# A helical minibinder against a SprT-like protein

The binder covers a surface of strands and loops on a SprT-like domain-containing protein from Bacillales. This surface is rich in arginine and lysine, with a few hydrophobic side chains among them.

Target sequence: MTNGNLTLDELYAAANEMCRKHWGVDYTGTIRLTNAKWKVRDAAFVATVDSDRLREIRMSRVVNAKLTRDEVLANLLHELVHWRLCTLGLPFDDGSPEFVRECLRVGAPFSGTRKAQIAAKLYGGVAK

The 75-residue starting binder, which meets the target mainly through two helices: MALPKRPETPEERALREALERRHHEAVLKLMFFVMDLREQGVISEEVYDELMDILDQIEDEIDETFLLIERYYAR

Structure prediction before any mutation:
Amino acid sequence: MTNGNLTLDELYAAANEMCRKHWGVDYTGTIRLTNAKWKVRDAAFVATVDSDRLREIRMSRVVNAKLTRDEVLANLLHELVHWRLCTLGLPFDDGSPEFVRECLRVGAPFSGTRKAQIAAKLYGGVAK
Amino acid sequence: MALPKRPETPEERALREALERRHHEAVLKLMFFVMDLREQGVISEEVYDELMDILDQIEDEIDETFLLIERYYAR
């Protein structure tokens, strides 16, 4: 019954709920749903280095349609950890120890990319 | 299936990671150009959405390409 086709409004509501739960703040970035047919990406967080011009979570309607609601929300939480660390001025890439530790703390999944998996093994404890 | 390949050297990893960053940075520059055009009213919202969808697809192709290159090496 559940599918991952959350609307943009539902994604913003979930993002704010998660940000309040884990950090006591509202989500202040943007969310964009793309129609890209991603083969390897589940979601993305994109940020400018020298300004606050872009702090954006990107998800694909095509990918999300193939996922459960819970899987989409897990992917969203993963991207929110990127956002949170970025806004705090901390290292926030998938390979950073700060990112791995925060994902563990809030219960966010690690990305399936090789860089994220290596970091999870290195900083995440006794992962096999 | 072939036997596991040799491990990637530190130099090979550094090059691969630098090339991956360079490719993503090039797409990001183009995304900012498209965003600038939309903010200036030069392109419609429809054209903006289509261009951004294409660039989002290119980002995924870059990710896949570098995953395939990584799989060339032993873990």

All structures and binding effects here are computed, and only experiments could confirm them. Each mutant is compared with the parent, the best design up to that point.

## The first helix and the flanks

What happens when the binder takes F32->L in its first helix and R75->Q at its tail?

The modelled interface improves, and this mutant becomes the parent. Leucine keeps phenylalanine's contacts with target T48 and R53, though not with L54. Glutamine only grazes target R114, where the arginine had placed one positive charge beside another. Relief of that repulsion is a plausible benefit, but neither edit is tested alone.

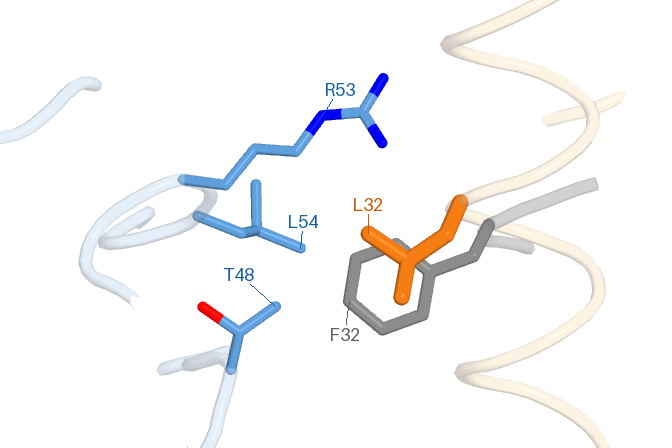
F32->L beside target T48, R53 and L54, with the old side chain gray, the new one orange and target residues blue. The close-ups each come from a single predicted structure, whose polar contacts are dashed; the text follows the consensus of the predictions, so the two can differ.

How does the second helix respond to D49->S and E61->D?

The ranking stays about level, so the parent is kept. Neither aspartate nor serine at binder position 49 holds a steady contact in this comparison. Shortening E61 loses its salt bridge to target K39, which suggests that this pairing is dispensable.

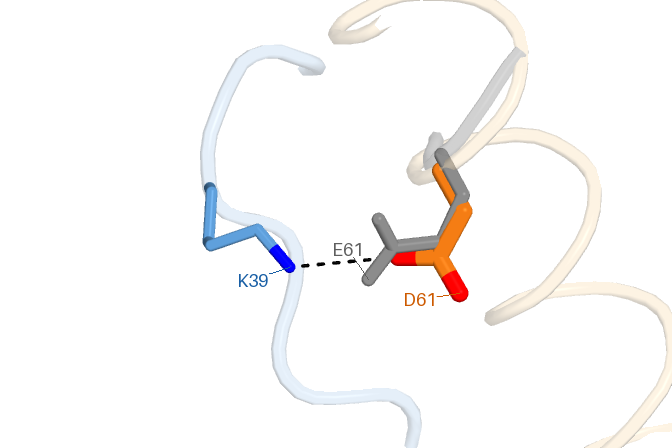
E61->D near target K39.

What does the charge reversal E70->K do?

Predicted binding is essentially unchanged, and the edit is left behind. Binder E70 lies against target R114 and forms a salt bridge, whereas lysine finds no lasting partner. This outlying charge pair appears to contribute little.

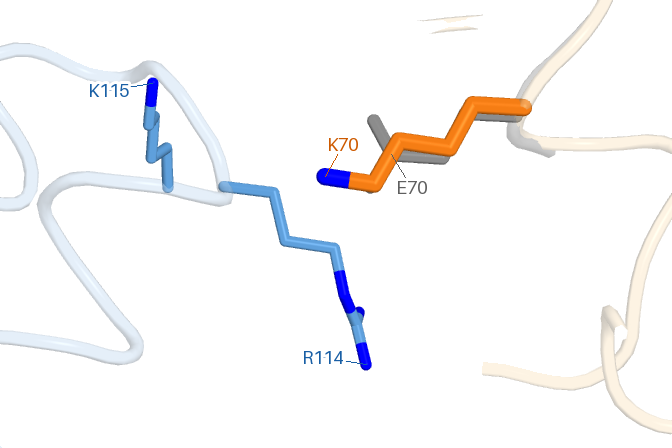
E70->K near target R114 and K115.

How do H24->E and M31->S, both in the first helix, fare?

The mutant ranks alongside the parent without replacing it. Binder H24 only brushes target R41, while M31 rests against target R58. Neither replacement keeps a steady contact, so both positions seem peripheral.

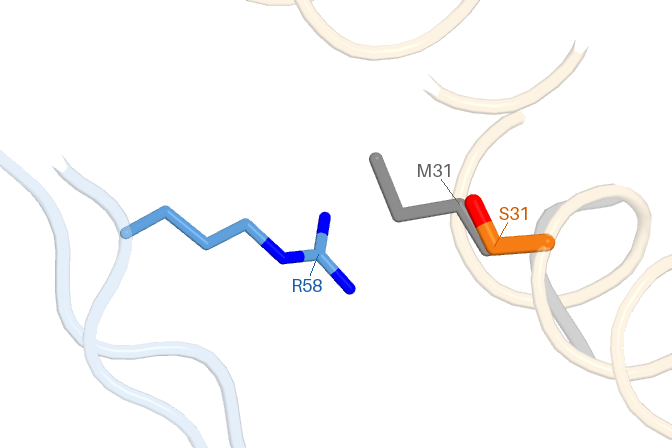
M31->S near target R58.

What follows from L3->K, in the binder's opening loop?

The modelled interaction is about as strong as before, and the parent stays. Neither leucine nor lysine engages the target here, which probably explains why the added charge is tolerated.

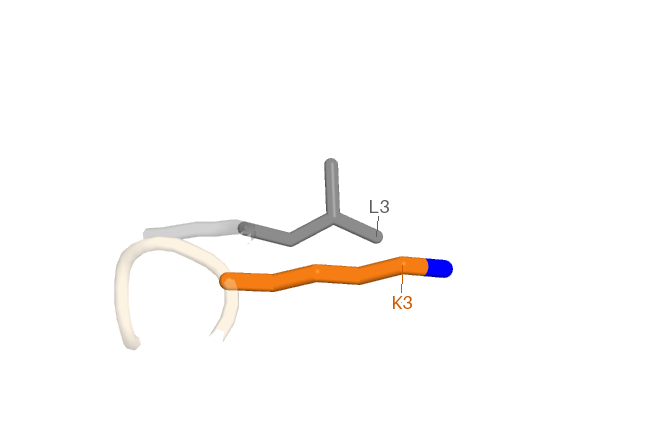
L3->K with the old binder laid onto the new pose and no target residue close enough to draw.

## The second helix and the target's basic loop

What is the effect of Q57->A with E59->K?

The modelled interface deteriorates sharply. Binder Q57 hydrogen-bonds to the backbone of target K37, and E59 forms a salt bridge with target R41. Alanine and lysine lose these links and make only glancing contacts. Binder D56 also loses its bridge to target R32. Removing a backbone bond and bringing positive charge to a basic surface could each be costly.

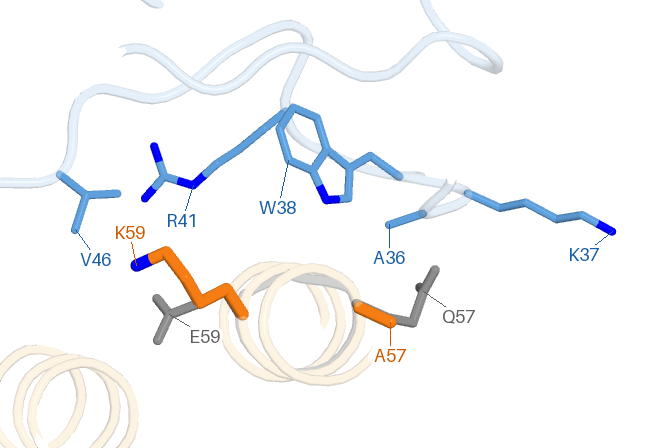
Q57->A and E59->K with target A36, K37, W38, R41 and V46.

What comes of M52->W on its own?

This mutant is predicted to bind much more weakly. Methionine lies along target R32, but tryptophan settles against target V46, L54 and R58. Binder D53 loses hydrogen bonds to target T34 and N35, and D56 loses its bridge to R32. The bulky ring seems to gain its contacts at the expense of the neighboring polar network.

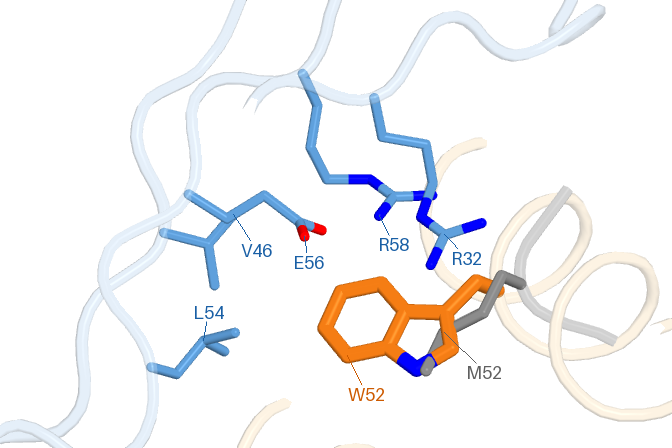
M52->W among target R32, V46, L54, E56 and R58.

What does lengthening a side chain with D63->E do?

It makes no appreciable difference to the ranking and is not adopted. Glutamate preserves the salt bridge to target R41 while resting against V40 instead of R41. The site apparently accepts either length of acid.

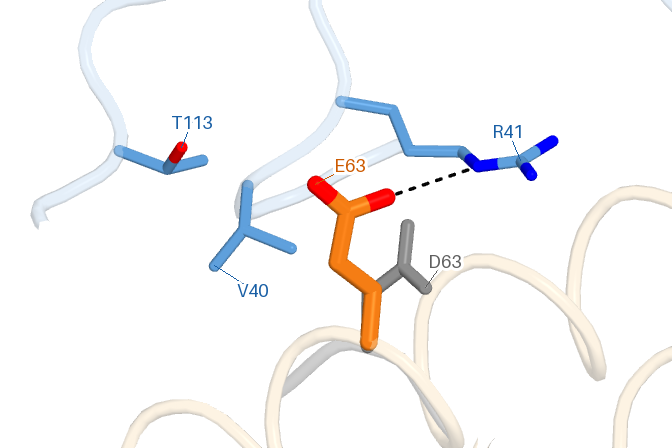
D63->E with target V40, R41 and T113.

How does the pair L32->Q and D63->N perform?

It ranks far worse than the parent. Binder Q32 still touches target T48 but loses R53, and neutral N63 touches V40 without bridging to R41. Binder D53 also loses its hydrogen bonds to target N35. Either the lost hydrophobic character or the lost charge may be responsible.

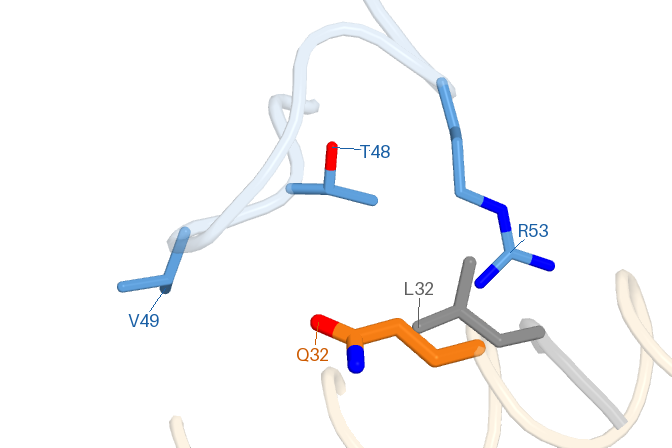
L32->Q beside target T48, V49 and R53.

Where do M52->F and D60->E leave the design?

The modelled interaction gets weaker. Phenylalanine touches target R32 and R58, and binder Y48 gains a hydrogen bond to R32, but binder D56 loses its bridge to that arginine, as it does with tryptophan. E60 retains the aspartate's hydrogen bonds to the backbone of target K39, V40 and R41, although binder D63 and E64 lose some contact with this loop. Either larger side chain could be disturbing its neighbors.

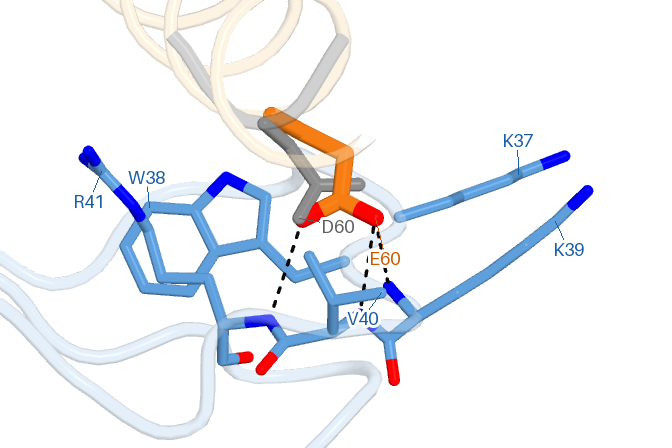
D60->E beside the target loop from K37 to R41.

What happens with two tryptophans, D60->W and D63->W?

The mutant ranks far worse, and the model cannot place it reliably on the target. In the parent, binder D60 accepts hydrogen bonds from the target loop's backbone and D63 pairs with target R41. Large uncharged rings can do neither job, a likely explanation even though their own contacts are unknown.

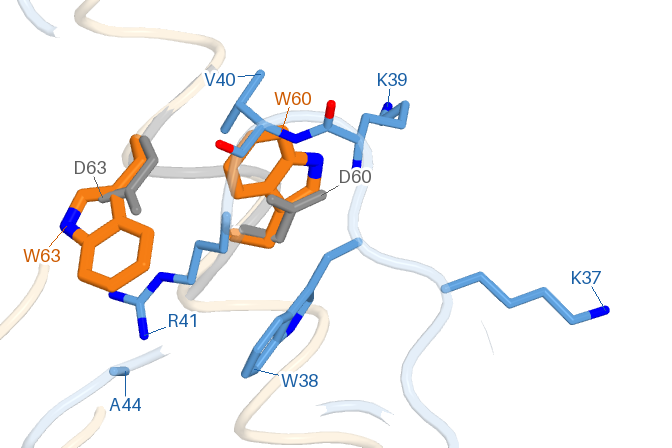
D60->W and D63->W laid onto the parent's pose, beside target K37 to R41 and A44.

What results from L32->V together with D56->Y?

The pair is predicted to impair binding severely. Valine scarcely reaches target T48 and R53. Binder D56 bridges target R32 and R58 and hydrogen-bonds to T34 and W38, whereas tyrosine lies against target R41 and A44 and bonds to the backbone of F45. The whole binder shifts, suggesting that the aspartate helps fix its position, though valine may share the blame.

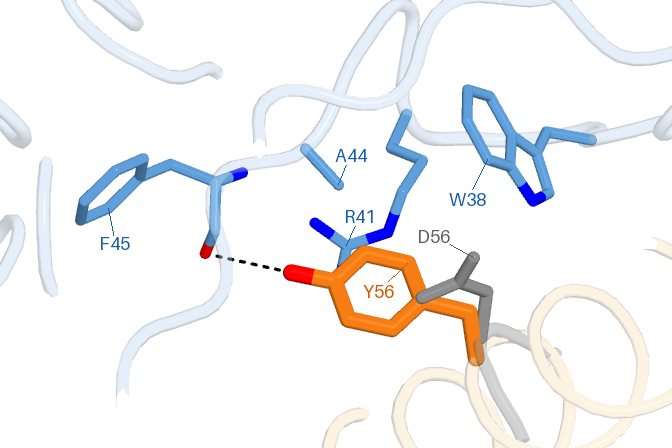
D56->Y with the old binder laid onto the new pose, near target W38, R41, A44 and F45.

How do Y48->P and D63->N affect the second helix?

The modelled interface deteriorates markedly. Binder position 48 has no steady target contact before or after, but proline can distort a helix. N63 offers target R41 a hydrogen bond in place of a salt bridge, and binder E59 and D60 lose links to that same residue. Both mutants carrying N63 fare poorly, though each has another edit that could account for it.

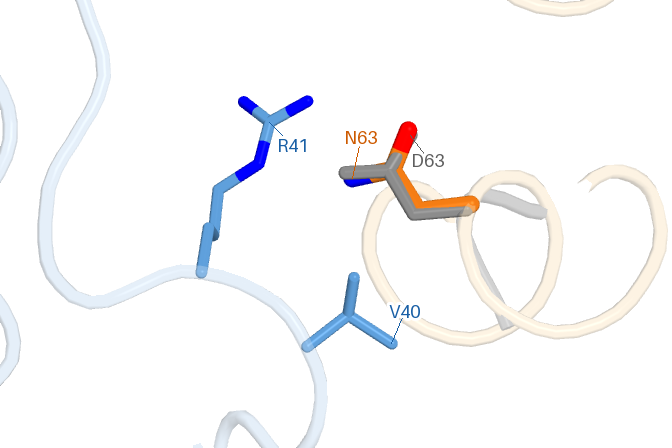
D63->N beside target V40 and R41.

## Around the target's strand arginines

What do the adjacent edits M52->K and D53->E produce?

The mutant is predicted to bind far more weakly. Lysine still lies along target R32 but now confronts it with a like charge. E53 keeps hydrogen bonds to target N35, yet lacks the parent aspartate's salt bridge to R32 and its bond to T34. Both edits plausibly make the binder a poorer partner for this arginine.

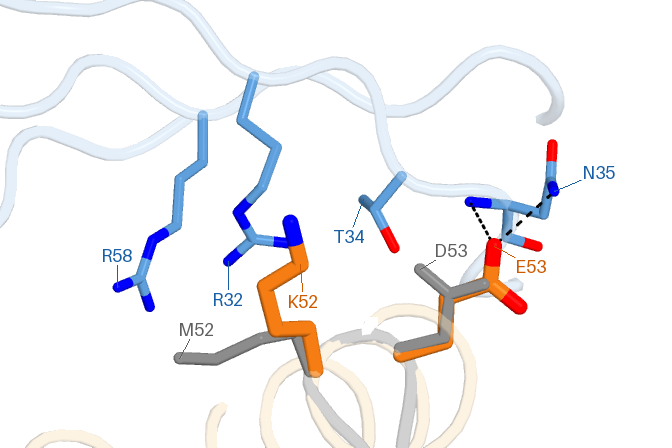
D53->E and M52->K with target R32, T34, N35 and R58.

What is the outcome of D53->K with E59->M?

The ranking falls steeply, and no dependable bound arrangement emerges. The edits remove the acids that pair with target R32 and R41, along with the carboxylate that bonds to T34 and N35. Lost charge complementarity is a reasonable inference, but there are no trustworthy new contacts to check it against.

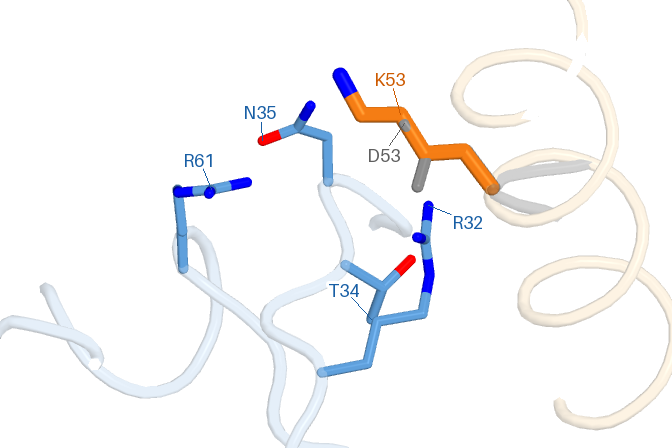
D53->K laid onto the parent's pose, near target R32, T34, N35 and R61.

How does the binder fare with D56->M and E59->Q?

The modelled interaction gets much weaker. Methionine nestles against target W38, A44, V46 and R58 without the aspartate's salt bridges or hydrogen bonds, and glutamine loses hold of target R41. The binder shifts, as it does with tyrosine at position 56. Hydrophobic contact appears to be a poor substitute for these two charges.

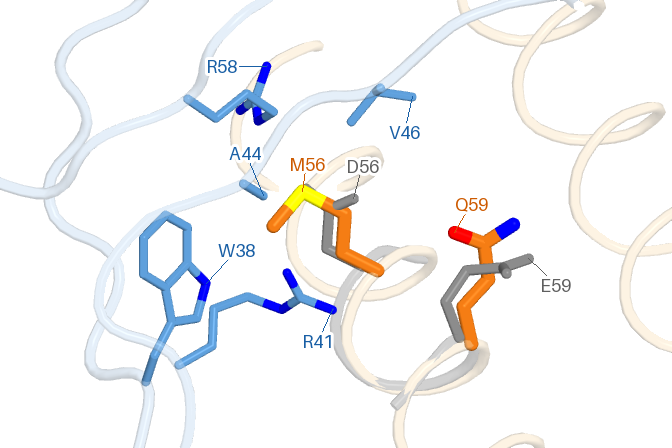
D56->M and E59->Q with the old binder laid onto the new pose, near target W38, R41, A44, V46 and R58.

What does M52->Q do by itself?

It is predicted to improve binding, and the mutant becomes the parent. Glutamine preserves the contact with target R32 and adds a hydrogen bond to target R58. Binder L32 gains contact with target L54, and D56 with R58. A slender, neutral hydrogen-bond acceptor seems to suit these arginines, avoiding both the bulk of the aromatic rings and the charge of lysine.

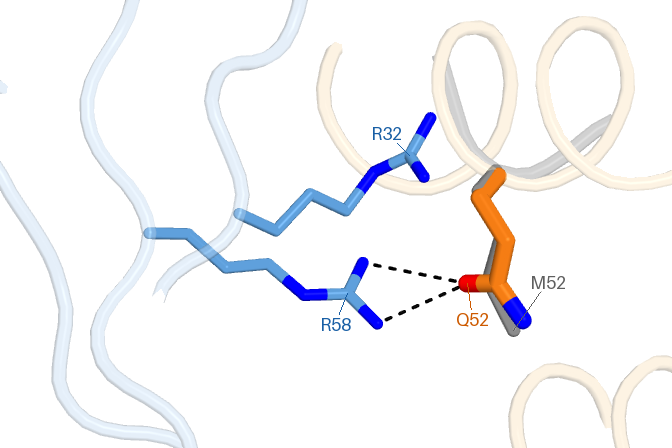
M52->Q with target R32 and R58.

What changes with E39->K and D49->E?

The ranking hardly moves, so neither edit is kept. In this parent, binder D49 has a salt bridge and a backbone hydrogen bond with target R32, and glutamate maintains both. Binder K39 replaces a salt bridge to target R53 with a like-charge encounter. The contacts do not explain why this costs so little.

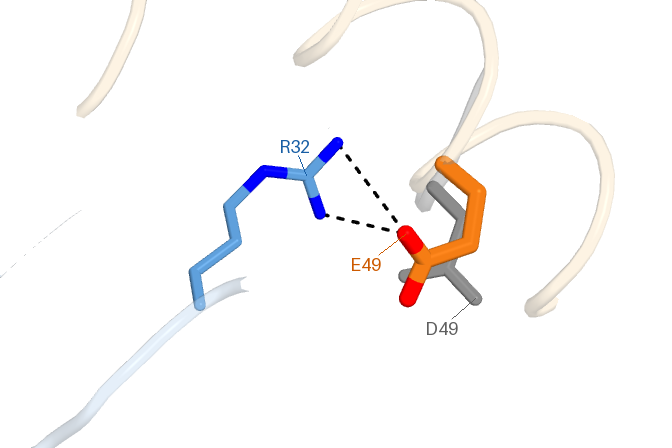
D49->E beside target R32.

## The interface as a whole

The best design overall carries F32->L, M52->Q and R75->Q. It ranks far better than the starting binder, and its interface is predicted with confidence.

Its sequence: MALPKRPETPEERALREALERRHHEAVLKLMLFVMDLREQGVISEEVYDELQDILDQIEDEIDETFLLIERYYAQ

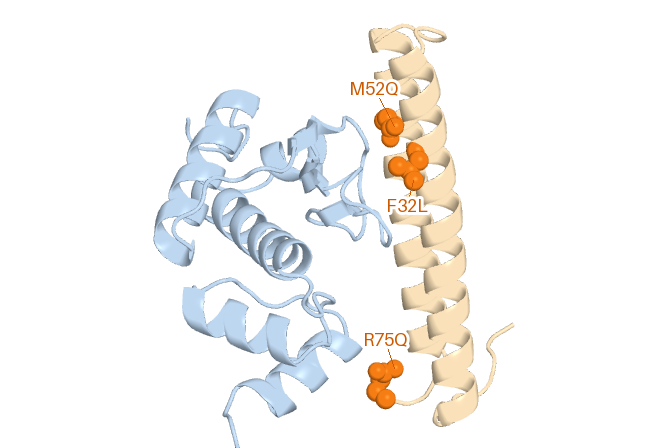
The whole final complex, with the target pale blue, the binder pale orange and the side chains that differ from the start as orange spheres.

The predictions favor an acidic second helix set against the target's basic strands and loop. Binder D53 links target R32, T34 and N35, while D56 bridges R32 and R58. Binder D60 holds the backbone of target K39, V40 and R41, with E59 and either acid at position 63 pairing with R41. Binder Q57 adds a bond to the backbone of target K37. Most evidence for these positions comes from paired edits, so it supports the network more firmly than any one member.

The clearest individual preference is for neutral, polar glutamine at binder position 52. Leucine at 32 and glutamine at 75 are favored as a pair. Binder positions 3, 24, 31, 39, 49, 61 and 70 tolerate the replacements tried, even where a salt bridge disappears.

The models argue against aromatic bulk or positive charge at binder position 52, against replacing the central acids with neutral or basic side chains, and, more tentatively, against proline in the second helix.